Q: What are the two sequences?

A: The target is bacterioferritin, an iron-storage protein, from Acidimicrobiia: MQGSPKIIEFLNEALTSELTAINQYFAHAKICENWGYQRLAAKYREESIEEMNDAEKLMERILLLEGKLDVQRLNSIRIGETVPEQLASDRSLEEHAVAMYRRGVALALAESDPGTRELLEHLVVGEEEHLDWIESQQQIIGDIGVERYLQSQIGE

The starting minibinder is: DRDDRDDRDRDERNERLFAAQDELWDVLARFVAAVRADGEPTPESAGRYARDVARIARKHDVNAPLFEAQAEALFRNQDAFEPLLQ

Predicted complex (target, then binder):
């Protein structure tokens, strides 16, 4: 079926954002794994995989709408040298993603594309859940300090 | 229920993606080491990376265009995490 050019352009913008997140979160997972923070590493890896699943859904939608995939671009990747920096950098990506997907939901409504709207509504909820988790971690670090927080991230 | 079936399919996909990403990290580290030793990518080292990426995608039955895009992006942005690719 033929999709709106505006929708296809947005879906490729979203795909670029997902590819950026996939790689940033994966790198943070490997860093934390190397440092021995196994709990945090597992969470970052789970989030990277979630973004890969989301990217695949976007690719499938673009192809269904007979659009062309743009898989060669990334937004900026920012690797944190500390866990607080990693959380801040990941938070920035999630805030961008939430705002982006909210804009996409409005666009899909304006373009009379309920199938894309449903997909984007599902995706934005996932990004909101991840953002909420990051904010909770930042709050905990503020409450108990980074050293005590990191101690809680060692082990299973 | 459709939600339960989707959850099982997602869990299986996630396991394949975990394994594929781990292998990708290993082959990326070897490619980056070869590039550093040679001063630049060569047809041989780049070809080996591309073949390894394709092999990993087939082995784990993951979306090849997506996985190849990830592999390219990781190499292009290696400066951001190069010290960790030992």

Q: Where do they meet?

A: The binder's first and third helices lie across a mostly helical target surface, where nonpolar residues such as Phe26, Ile49 and Met52 are bordered by charged Lys30, Arg45 and Glu56. Every structure and binding outcome here comes from computation, not experiment.

Q: In the first trial, does Asn14Gln + Gln21Arg make the binder bind more or less avidly?

A: Less avidly, the prediction suggests. In the first helix, Gln14 keeps the hydrogen bond to target Asn53 but leaves Ile49. Arg21 bonds to target Asn23, giving up glutamine's bond to Ser48 and its packing against Ile49 and Met52. Losing that nonpolar contact may be the cost.

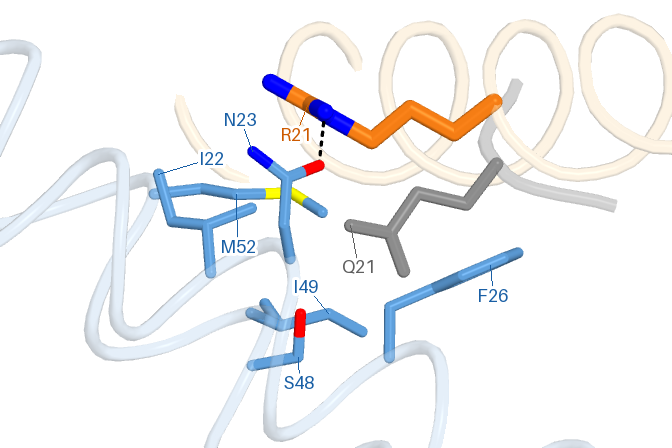
Gln21Arg near target Phe26, Ile49 and Met52, with the old side chain gray, the new one orange and target residues blue. The close-ups each come from a single predicted structure, whose polar contacts are dashed; the discussion ignores those that don't recur across predictions.

Q: What happens with Leu66Gln + Leu74Gly, in the third helix?

A: Predicted binding deteriorates. Leu66 lies against target Met52, Ala55 and Met59, and polar glutamine keeps only Met52 while touching Glu56. Gly74 loses leucine's contact with target Asn23 and may also destabilize the helix.

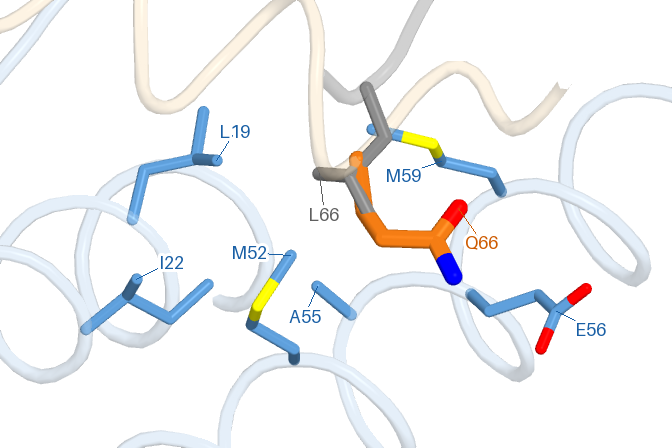
Leu66Gln beside target Met52, Ala55 and Met59.

Q: Would Asp22Glu + Leu66Arg tighten or loosen the grip?

A: Neither, in the model, so the working design remains the starting one. Glu22, in the first helix, keeps the salt bridge to target Lys30 and reaches Phe26, but loses Arg45 and nears like-charged Glu33. Arg66 still lies along both target methionines and adds a salt bridge to Glu56. Gains and losses may cancel.

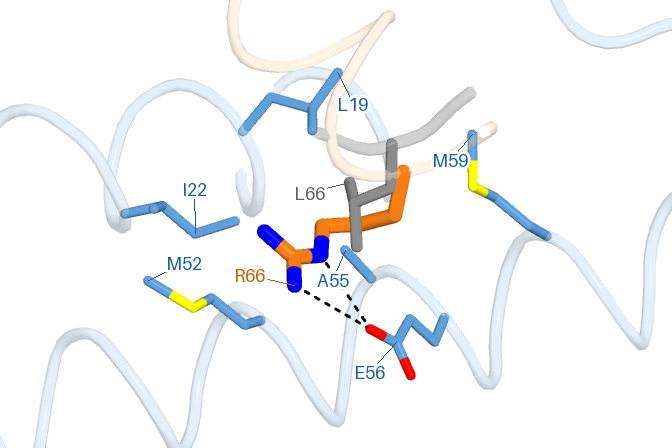
Leu66Arg among target Met52, Glu56 and Met59.

Q: Identify the impact of Ala73Leu + Leu74Val.

A: Computed binding strength decreases. Leu73 keeps alanine's contact with target Leu74 and adds Leu19, while Val74 still touches target Asn23. These contacts don't explain the drop, though valine, branched close to the backbone, generally suits helices less well than leucine.

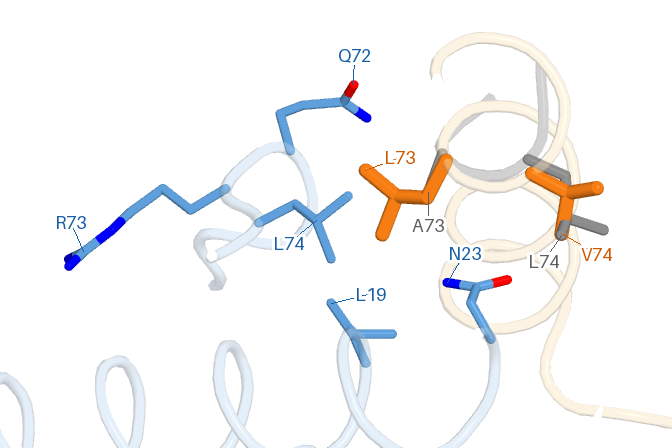
Ala73Leu + Leu74Val near target Leu19, Asn23 and Leu74.

Q: After Gln21Phe + Asn63His, is binding more or less avid?

A: Less avid, by prediction. Phe21 sits against target Ile22, Phe26 and Met52, but leaves Ile49 and cannot hydrogen-bond to Ser48. His63, in a loop, still touches target Glu56 but loses asparagine's bond to it. The added ring may not repay the lost polar interactions.

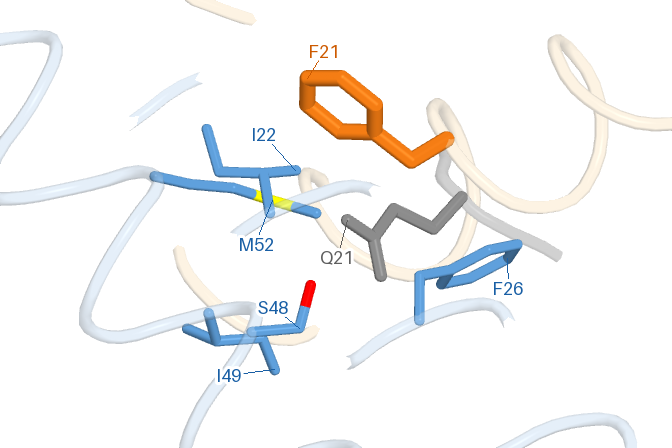
Gln21Phe beside target Ile22, Phe26 and Met52.

Q: What happens when the binder carries Leu66Val + Phe81Leu?

A: Modelled binding deteriorates. Val66 retains leucine's target partners and adds Glu56, while Leu81, in the third helix, trades target Ala27 for Ile77 and Ile79. Nothing there clearly accounts for the decline, although the shorter valine might fit less snugly.

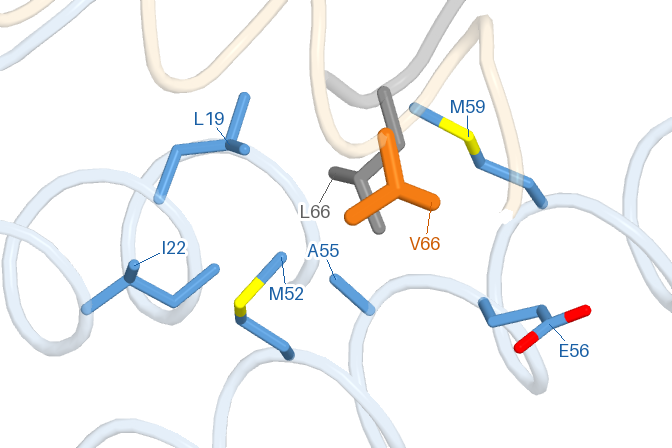
Leu66Val facing target Met52, Ala55, Glu56 and Met59.

Q: Would Gln21Lys + Ala80Tyr tighten or loosen the grip?

A: Loosen it greatly, the model says. Lys21 loses target Ser48 and Ile49, and brings a charge beside Phe26 and Met52 with no salt bridge to offset it. Tyr80 rests on target Ile77 and Ile79, where alanine only grazes Ile79. The lysine is a plausible cause, but the bulky tyrosine could contribute.

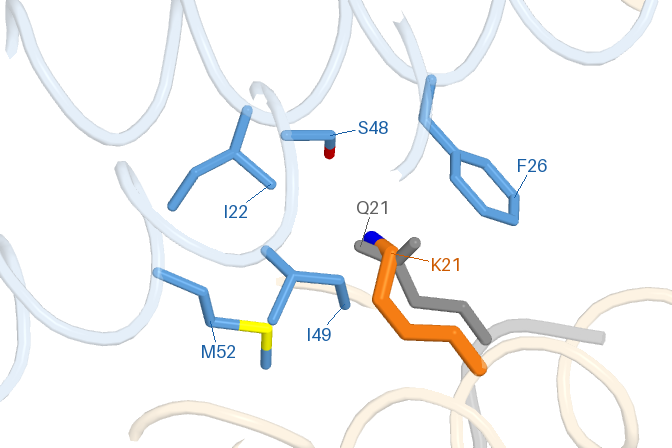
Gln21Lys near target Phe26, Ser48 and Met52.

Q: How does Arg13Lys + Leu84Lys affect binding strength?

A: It is predicted to be about the same, so neither mutation is kept. Lys13, in the first helix, preserves the salt bridge to target Glu56 and adds a hydrogen bond to Asn53. Lys84, in the third, touches target Ile31 as leucine does, presumably through its hydrocarbon stem.

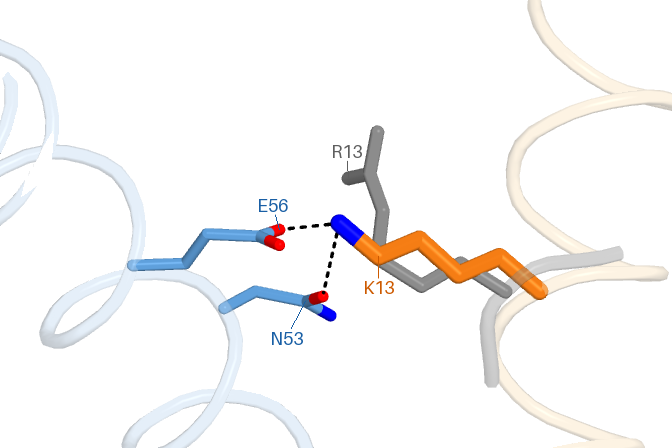
Arg13Lys with target Asn53 and Glu56.

Q: After Glu15Arg + Asp22Glu, does the binder bind more or less avidly?

A: More avidly, the prediction indicates, and this becomes the working design. Neither residue at first-helix position 15 has a lasting target contact. Glu22 keeps target Lys30, drops Arg45 and lies against Phe26. The binder shifts, so its Gln21 and Trp25 bond to target Asn23 and its Phe18 meets Phe26, while some contact with Ile49 is lost. The new seating may explain the gain, but neither mutation can be credited alone.

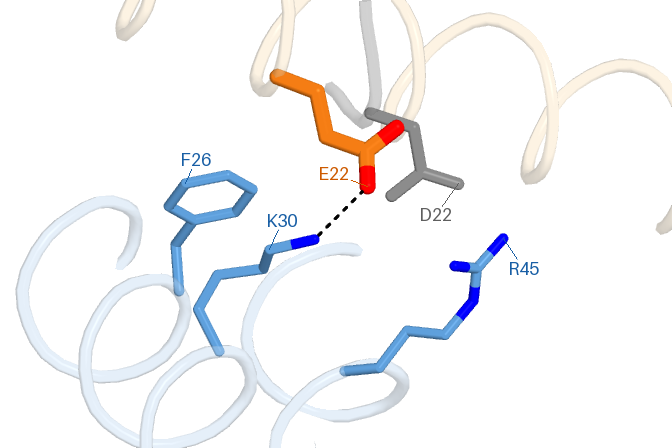
Asp22Glu near target Phe26, Lys30 and Arg45.

Q: What happens with Arg15Trp + Glu22Ala?

A: Binding is expected to deteriorate. Trp15 stays clear of the target, like the arginine. Ala22 cannot form the salt bridge to target Lys30 and scarcely reaches Phe26, which seems the likelier cause.

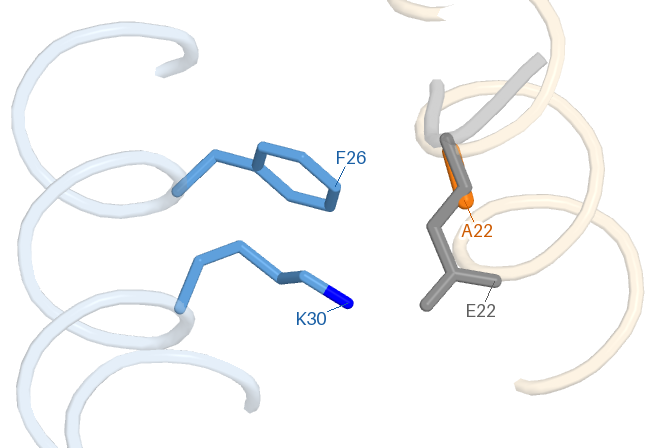
Glu22Ala beside target Phe26 and Lys30.

Q: Would Phe18Ala + Arg51Asp tighten or loosen the grip?

A: Neither, computationally, and the working design stands. Phe18 covers target Phe26, Lys30, Arg45 and Ile49, whereas alanine only brushes the last two. Position 51, in the second helix, has no lasting target contact either way. The binder moves, and its Leu17 regains target Ile49, perhaps compensating.

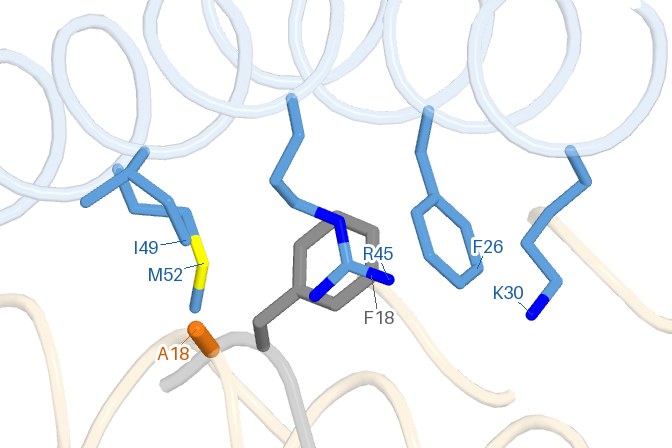
Phe18Ala near target Phe26, Lys30, Arg45 and Ile49.

Q: Identify the impact of Leu17Lys + Leu66Gln.

A: Predicted binding strength decreases. In the first helix, Lys17 gives up leucine's contact with target Met52 and bonds with Asn53 and Glu56, but binder Arg13 loses those same partners. Gln66 keeps target Ala55 and trades Leu15 and Glu56 for Met59. The binder seems to sacrifice nonpolar packing merely to reassign polar bonds.

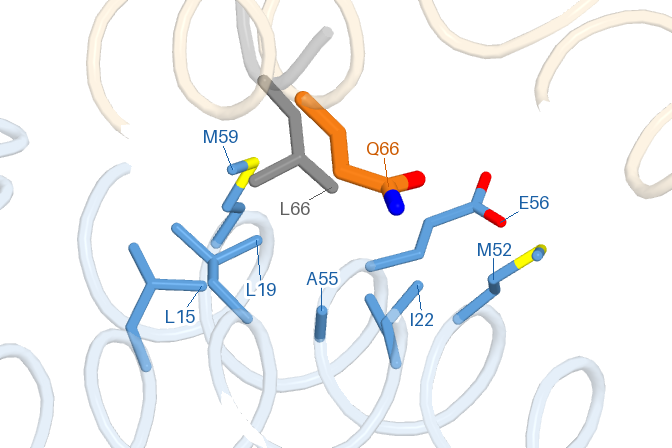
Leu66Gln near target Leu15, Ala55 and Met59.

Q: After Gln21Glu + Pro65Ile, is binding more or less avid?

A: Apparently neither, as predicted binding is about level, and the pair is dropped. The binder shifts, and Glu21 exchanges target Asn23 and Met52 for a salt bridge to Arg45, keeping Phe26. Ile65, in the third helix, nestles against target Met59 and Val71, where proline only skims Leu69. That packing and the acid's charged partner may offset the losses.

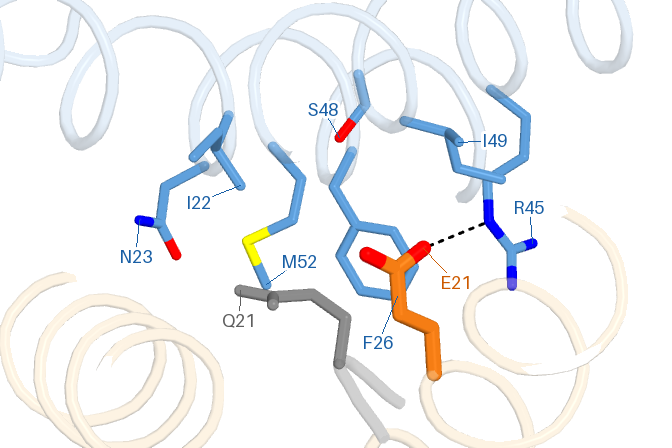
Gln21Glu with target Asn23, Phe26 and Arg45.

Q: What happens when the binder carries Arg13Lys + Phe81Leu?

A: Predicted binding improves, and both join the working design. Lys13 holds target Asn53 and Glu56 just as arginine does. Leu81 keeps target Ile77 and releases Asn23, while binder Asn77 gains a hydrogen bond to the backbone of target Asn75. The smaller side chain may let the third helix settle. Both mutations appear earlier without a gain, so context seems to matter.

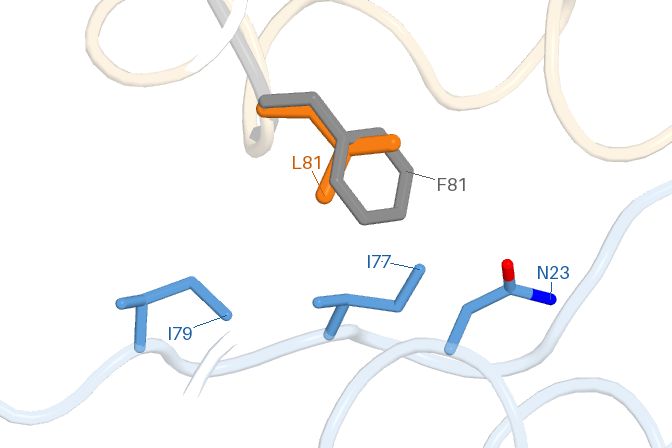
Phe81Leu near target Asn23, Ile77 and Ile79.

Q: Would Phe18Gly + Gln70Ile tighten or loosen the grip?

A: Neither, by prediction, so the working design is unchanged. Gly18 loses the ring's packing on target Phe26 and Arg45 and hardly meets Ile49. Ile70, in the third helix, moves from target Leu19 to Ile22 and Met52, with a backbone hydrogen bond to Asn23 replacing glutamine's side-chain bond. Binder Gln21 and Trp25 lose their bonds to Asn23, but Glu22 gains target Arg45, so the changes may balance.

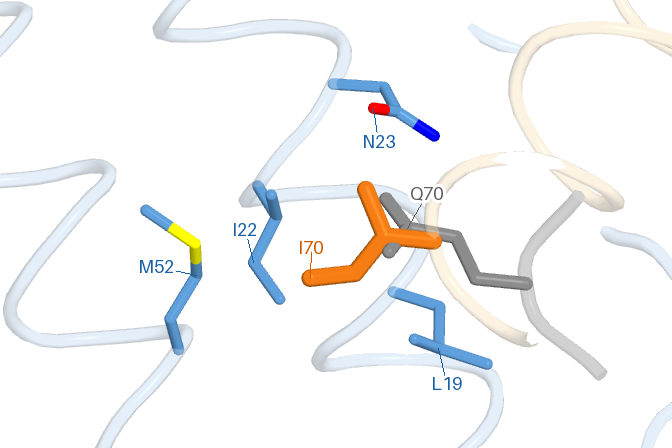
Gln70Ile among target Leu19, Ile22, Asn23 and Met52.

Q: Which design is best overall?

A: The one carrying Arg13Lys + Glu15Arg + Asp22Glu + Phe81Leu, which is predicted to bind far better than the start, with a confidently modelled interface: DRDDRDDRDRDEKNRRLFAAQEELWDVLARFVAAVRADGEPTPESAGRYARDVARIARKHDVNAPLFEAQAEALFRNQDALEPLLQ

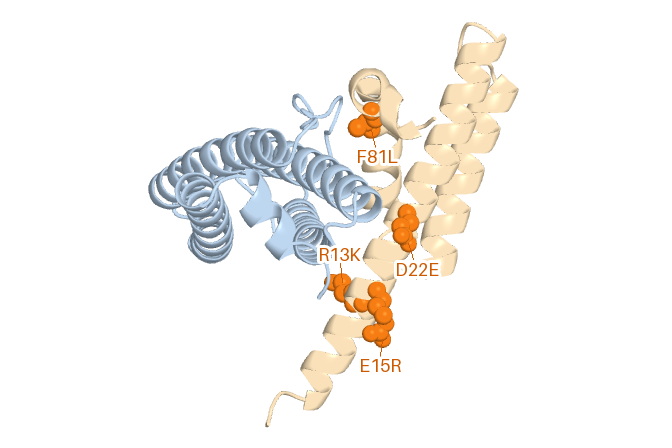
The final complex, with the target pale blue, the binder pale orange and side chains that differ from the start as orange spheres.

Q: What does this target want from a binder?

A: The predictions favor complementary charges flanking a nonpolar center: a basic residue at binder position 13 for target Glu56, and an acid at 22 for Lys30. Between them, binder Leu17 covers target Met52, Asn14 bonds to Asn53, and Gln21, Trp25 and Gln70 bond to Asn23. Binder Leu66 suits the patch around target Ala55 and Met59, though arginine seems tolerated. Leucines at 74, 81 and 84 meet target Asn23, Ile77 and Ile31, respectively, and binder Arg76 and Asn77 bond to the target's loop backbone. Binder Phe18 appears more dispensable than its contacts suggest.

The predictions disfavor designs with lysine, arginine or phenylalanine at 21, lysine at 17, alanine at 22, glutamine or valine at 66, and glycine or valine at 74. Every mutation comes paired with another, so each preference for a single position is an inference.